User: The target is an anti-anti-sigma factor from Lentzea: MRDGQSERLADCELTRADDRIAVTGEIDAANAGAIADRVCGALGGTVVVVDLRAVTFFSAAGVHVLRRIAAAARTSDTIVQVLCSSAVRHTARLCGVTELPGLVLDRSDRREPDPTGDREAPS

The starting minibinder is: SERGVRAMVDADPEFAEILLDTTANLLGDIRDMLIALRGFPESERYKELAALYKQFERQYNVLDRAYEEWKRRNGV

Here is the predicted structure of the unmutated complex.
């Protein structure tokens, strides 16, 4: 049975299990490079899930991480699903990075649904 | 943290410069959106962009301070 492997990267915890990488805490300039390296180094399967639903702070460095993952996904012919907290989703939407080729953002139907009510996903 | 940012800059100044460039470009894009929306300052989108601008500006300043100090220490 696989239990998650955890790594502390400044103010976040990065946990890896199977085809999933989860980040808990804050993404900022101090850890952005390391996070991107870990995720991009794990690409090579068919689908990778990057779970950011427990990210409480998401900075401009976090937008850079998303762009790096998207570029790596395209190079690897991989599609990366990114599950977003409201902090991540708001920032990504405002910065116009929700439509990056190689990423599928925010297909989660958890506690932070879009208030519009146009639920086309399985929620 | 600011301490973590300084440590990152010391270890990888080239990446620090990339992040400064990336953040400056994002600030410029947000500023352009705020200018386009200046007739609607009460809108939720305007308020969200303004708040994000201030947040990214603070992060830029922390990183820029750390990078400029690194340059001084290293004669760059």
């Amino acid at each position: 049975m696989r239990d998650g492997q955890s790594e502390r990267l400044a103010d976040c915890e990065l946990t890896r299990a199977d085809d999933r990488i989860a980040v808990t805490g804050e993404i900022d300039a101090a850890n952005a490079g390391a996070i991107a390296d870990r995720v991009c180094g794990a690409l090579g399967g068919t689908v990778v899930v990057v779970d950011l639903r427990a990210v409480t702070f998401f900075s401009a460095a976090g937008v850079h991480v998303l762009r790096r993952i998207a570029a790596a996904a395209r190079t690897s012919d991989t599609i990366v699903q990114v599950l977003c907290s409201s902090a991540v989703r708001h920032t990504a939407r405002l910065c116009g990075v929700t439509e990056l080729p190689g990423l599928v953002l925010d297909r989660s139907d958890r506690r932070e649904p879009d208030p519009t009510g146009d639920r086309e996903a399985p929620s | 943290s600011e301490r973590g940012v300084r440590a990152m800059v010391d270890a990888d100044p080239e990446f620090a410069e990339i992040l400064l460039d990336t953040t400056a470009n994002l600030l410029g894009d947000i500023r352009d959106m705020l200018i386009a929306l200046r007739g609607f300052p009460e809108s939720e989108r305007y308020k969200e962009l303004a708040a994000l601008y201030k947040q990214f500006e603070r992060q830029y300043n922390v990183l820029d301070r750390a990078y400029e100090e690194w340059k001084r220490r290293n004669g760059v």

All structures and binding outcomes here are computed, not measured.

The first trial is L49E. The binder's L49, in helix 3, rests against the target's L94. What happens?

Model: The variant is predicted to bind much more weakly. It has no reliable placement on the target, so its contacts are unknown. A charged carboxylate is probably a poor partner for the oily side chain of L94.

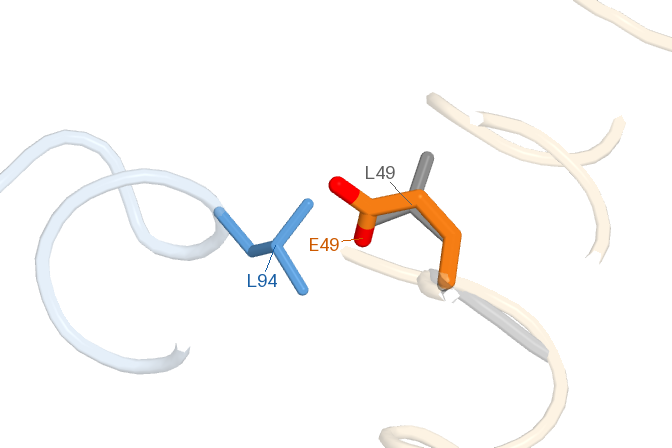
L49E beside the target's L94, with the variant laid onto the earlier design's pose, the old side chain gray, the new one orange and the target blue. Dashes in these pictures mark polar contacts in a single prediction; the text goes by what most predictions agree on, which may be fewer bonds.

User: What about F56M? F56, also in helix 3, sits against the target's S59, A60, T91 and C95.

Model: Predicted binding is greatly reduced, again without a trustworthy pose. Methionine is hydrophobic too, but its flexible chain probably cannot replace a broad, rigid ring.

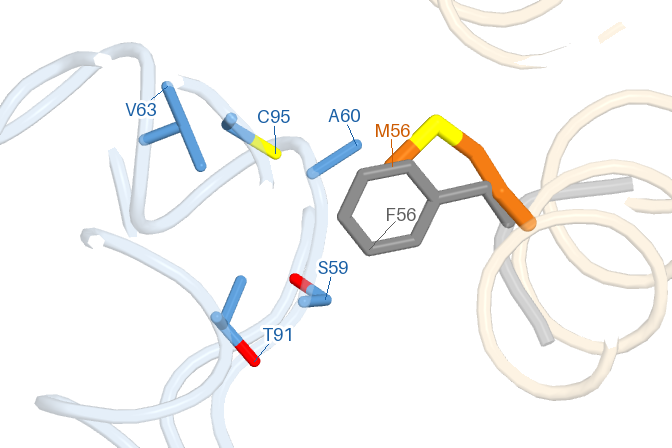
F56M laid onto the earlier design's pose, with target residues S59, A60, V63, T91 and C95.

User: E48 in helix 3 lies against the target's H90 and L94. How does E48Y fare?

Model: It comes out far behind in the prediction. Tyrosine keeps H90 but loses L94, and the binder shifts. Its L26 and I30 now reach L94 and its T22 reaches A60, while L49 loses L94, L26 loses V63 and F15 loses G33. The bulky ring may be incompatible with the original seating.

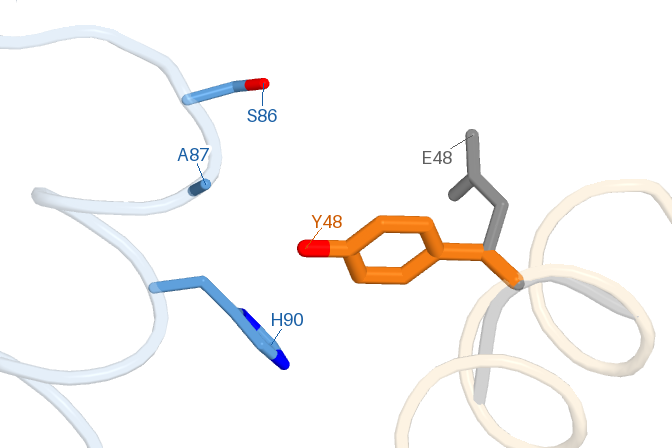
E48Y with target residues S86, A87 and H90, the old binder laid onto the new pose.

User: And M33Q? M33, in helix 2, only grazes the target's L94.

Model: This is a better predicted binder, and it becomes the baseline. Glutamine grazes L94 just as methionine does. Elsewhere, the binder's E48 gains a salt bridge to the target's R93, although the binder's R45 also comes near that like charge. The bridge may contribute, but any such effect of Q33 is indirect.

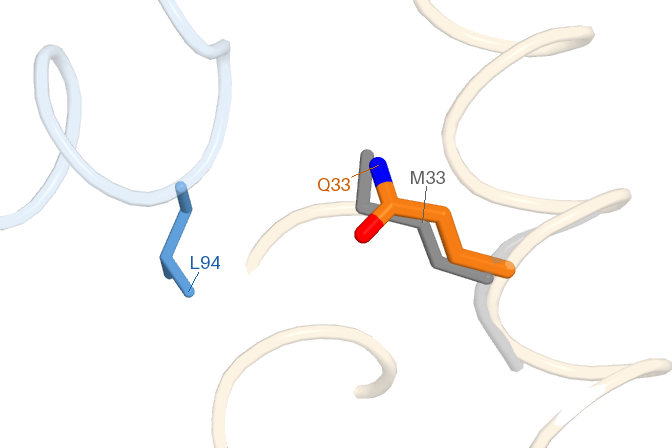
M33Q beside the target's L94.

User: With Q33 in place, what does L26F do? L26 in helix 2 nestles against the target's A60, V63 and C95.

Model: The change is predicted to be very harmful. Phenylalanine keeps those partners and also reaches the target's R67, so touching more is not the same as fitting better. The ring is probably too bulky for a space that suits leucine.

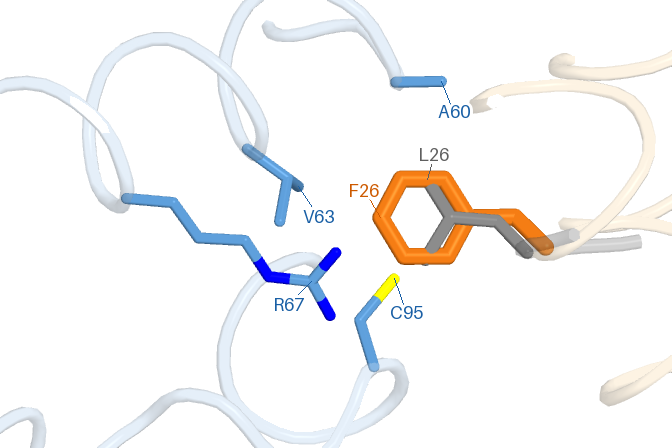
L26F with target residues A60, V63, R67 and C95.

User: The next trial is Q59Y. The binder's Q59, in helix 3, touches the target's S59 and hydrogen-bonds to the backbone of A60.

Model: That makes a much poorer predicted binder, with no dependable docking arrangement. A long, stiff tyrosine probably cannot reproduce the backbone hydrogen bond made by glutamine's amide, and it may crowd the site.

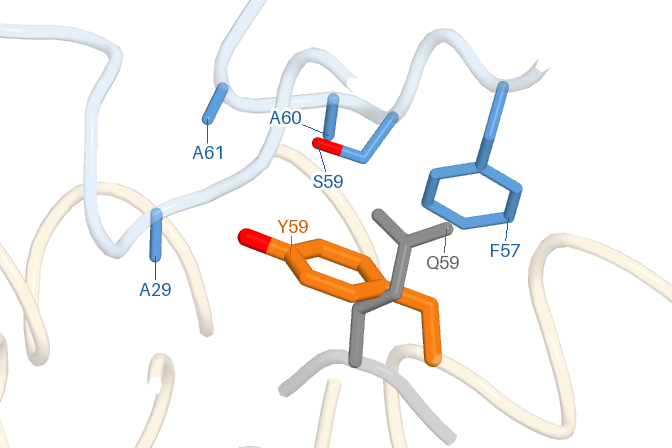
Q59Y with target residues A29, F57, S59, A60 and A61.

User: L63, further along helix 3, has no consistent contact with the target. What about L63Q?

Model: Predicted binding is essentially unchanged. Glutamine picks up a contact with the target's A29, apparently too peripheral to matter. The baseline keeps L63.

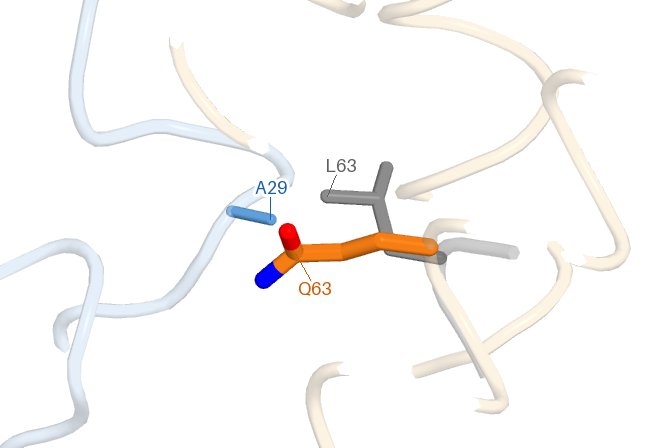
L63Q beside the target's A29.

User: How does T22S do? T22 in helix 2 brushes the target's H64 and R67.

Model: It is predicted to bind more tightly, so S22 joins Q33 in the baseline. Serine still brushes H64 but no longer reaches R67. Dropping threonine's methyl group may ease crowding or favor the helix, though the contacts alone do not explain the gain.

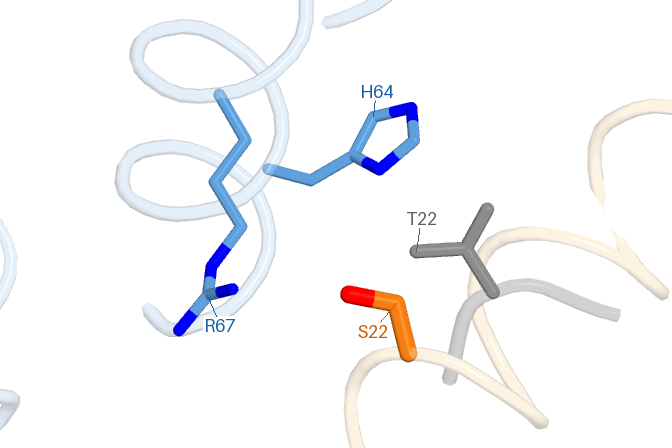
T22S with target residues H64 and R67.

User: F40 sits in a binder loop and makes no lasting contact with the target. What does F40W do?

Model: The change is predicted to be harmless, but brings no gain and is not kept. Tryptophan finds no stable partner on the target either, which probably explains the indifference.

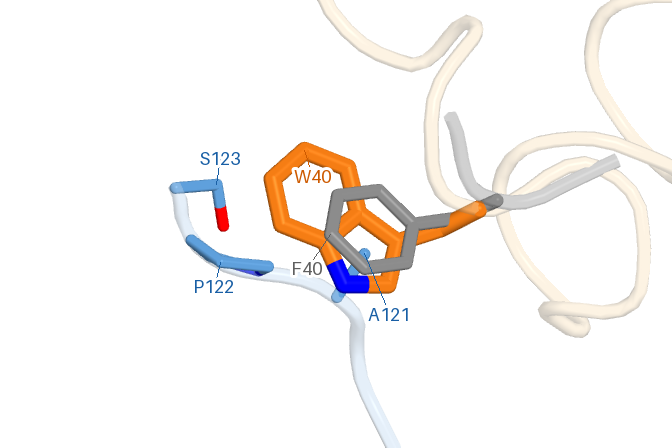
F40W with target residues A121, P122 and S123.

User: And I18A? I18 in helix 2 has only a glancing contact with the target's H64.

Model: It comes out about level in the prediction, so I18 stays. Alanine keeps the faint contact. The binder's S22 gains a hydrogen bond to H64, while its S1 loses a backbone hydrogen bond to the target's D28. These may offset each other, and isoleucine's bulk seems dispensable.

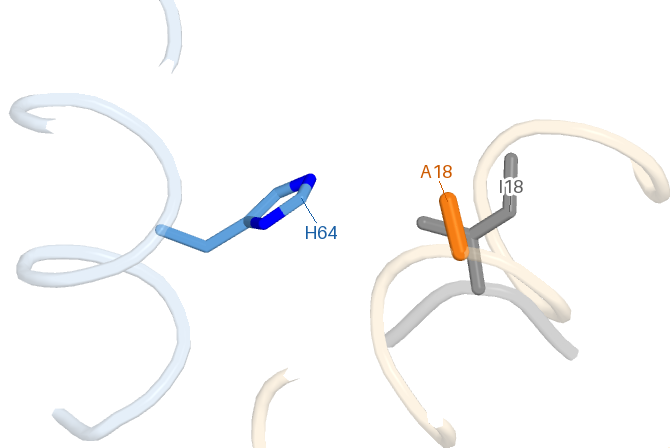
I18A beside the target's H64.

User: L52 in helix 3 leans on the target's L94. What happens with L52I?

Model: Predicted binding stays about the same, and the baseline keeps L52. Isoleucine holds on to L94 and adds the target's T91. A differently branched hydrophobic side chain of the same size appears to serve equally well.

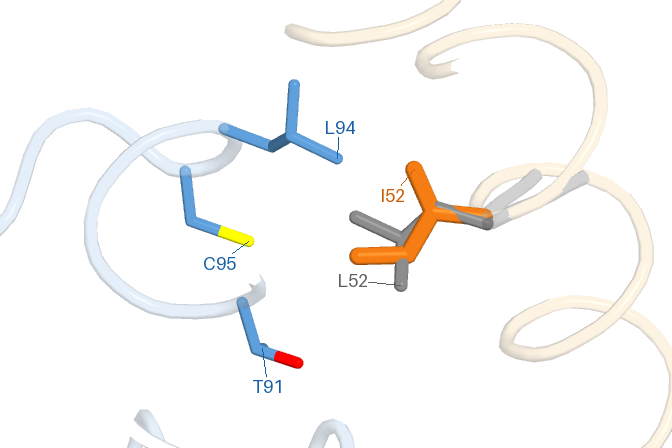
L52I with target residues T91, L94 and C95.

User: What about F15Y? F15 in helix 2 lies over the target's A32, G33 and H64.

Model: The prediction shows no real difference, and the change is not carried forward. Tyrosine stays against G33, loses A32 and hydrogen-bonds to H64, as the binder's S22 now does too. Such bonds may add little because they compete with water.

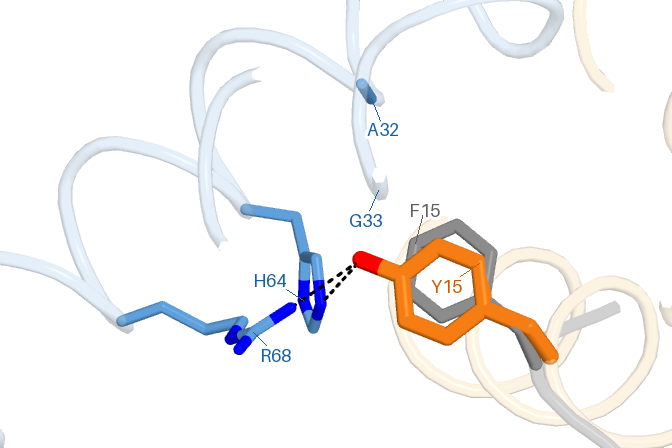
F15Y with target residues A32, G33, H64 and R68.

User: Now L52R, replacing that same leucine against the target's L94?

Model: This variant falls far behind in the prediction and has no credible bound pose. Since isoleucine is tolerated, the likely trouble is a long, charged side chain forced into a hydrophobic contact.

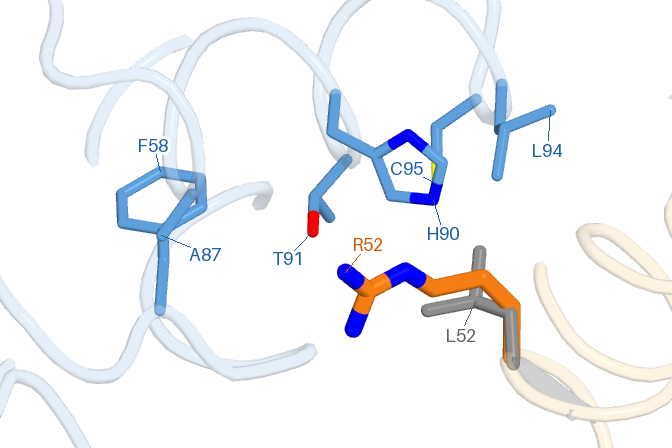
L52R laid onto the earlier design's pose, with target residues F58, A87, H90, T91, L94 and C95.

User: And F15N, at the phenylalanine covering the target's A32, G33 and H64?

Model: It is predicted to be harmless, though the baseline keeps F15. Asparagine retains only a slight touch on G33. Together with the tyrosine result, this suggests that the ring contributes little despite the surface it covers.

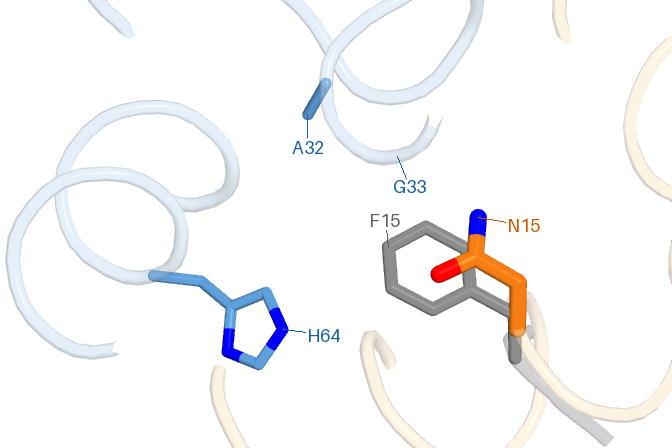
F15N with target residues A32, G33 and H64.

User: How does L49I fare, where the binder's leucine meets the target's L94?

Model: It is a poorer predicted binder, though the drop is smaller than the one seen with glutamate. Isoleucine still touches L94, so the contacts do not explain the loss. Branching next to the backbone may alter the fit or suit the helix less well. This position seems to need leucine's shape as well as its hydrophobicity.

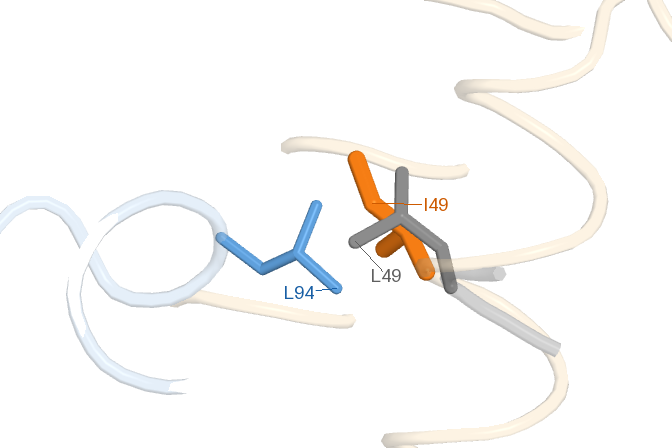
L49I beside the target's L94.

User: What does F56I do, at the ring that meets the target's S59, A60, T91 and C95?

Model: Predicted binding is sharply reduced. Isoleucine keeps only A60, and a new contact between the binder's Q59 and the target's F57 does not compensate. As with methionine, a smaller aliphatic side chain seems unable to span this site.

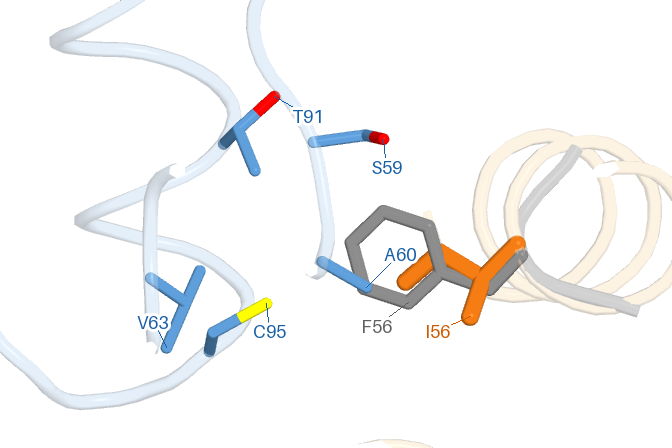
F56I with target residues S59, A60, V63, T91 and C95.

User: What about L26F now that the baseline includes S22? L26 still sits against the target's A60, V63 and C95.

Model: It is again predicted to bind far more weakly. This time phenylalanine touches A60 and V63 but loses C95. A large loss on both backgrounds supports the idea that the ring fits this space poorly.

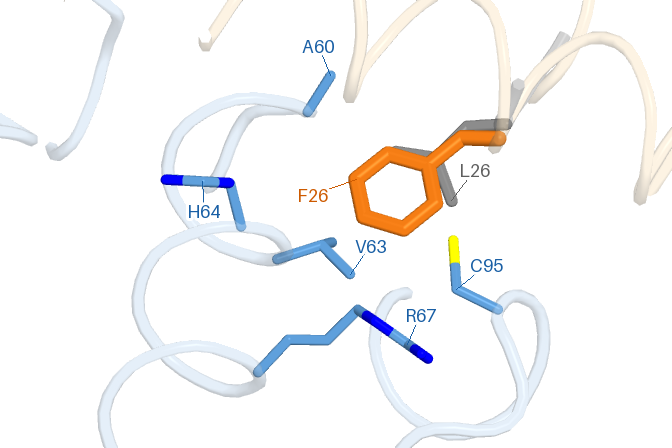
L26F with target residues A60, V63, H64, R67 and C95.

User: Which design is best overall, and what does this target want from a binder?

Model: The best carries T22S/M33Q. It is a far better predicted binder than the start, with a confidently modelled interface: SERGVRAMVDADPEFAEILLDSTANLLGDIRDQLIALRGFPESERYKELAALYKQFERQYNVLDRAYEEWKRRNGV

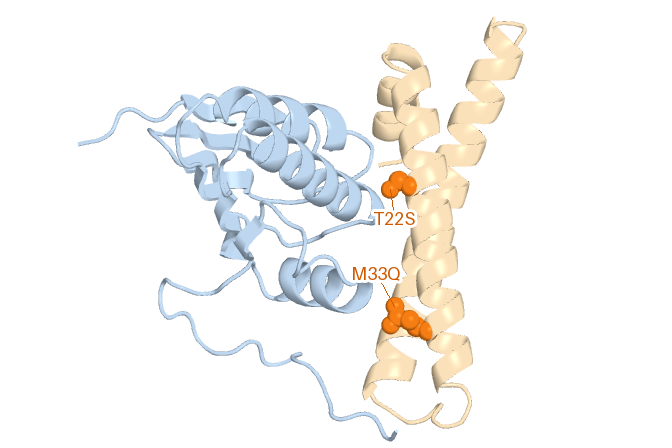
The final complex, with the target pale blue, the binder pale orange and the side chains that differ from the start as orange spheres.

The predictions favor a closely fitted hydrophobic core on binder helices 2 and 3. They favor the F56 ring across the target's S59, A60, T91 and C95, and L26 against its A60, V63 and C95. Beside the target's L94, binder position 49 does best with leucine, while 52 accepts leucine or isoleucine. Around that core, they favor the binder's Q59 for its hydrogen bond to the A60 backbone, and its E48 next to the target's H90 and L94.

At the margins, the binder's polar S22 and Q33 are predicted to be helpful, although neither makes much contact. Binder positions 15, 18, 40 and 63 tolerate the changes tried. The binder's S1, M8, L19 and T23 also touch the target, but their importance is untested.

The predictions argue against charge at binder positions 49 and 52, against swapping F56 for an aliphatic side chain, and against aromatic bulk at 26, 48 or 59. Above all, they favor preserving the shape of the core over adding contacts.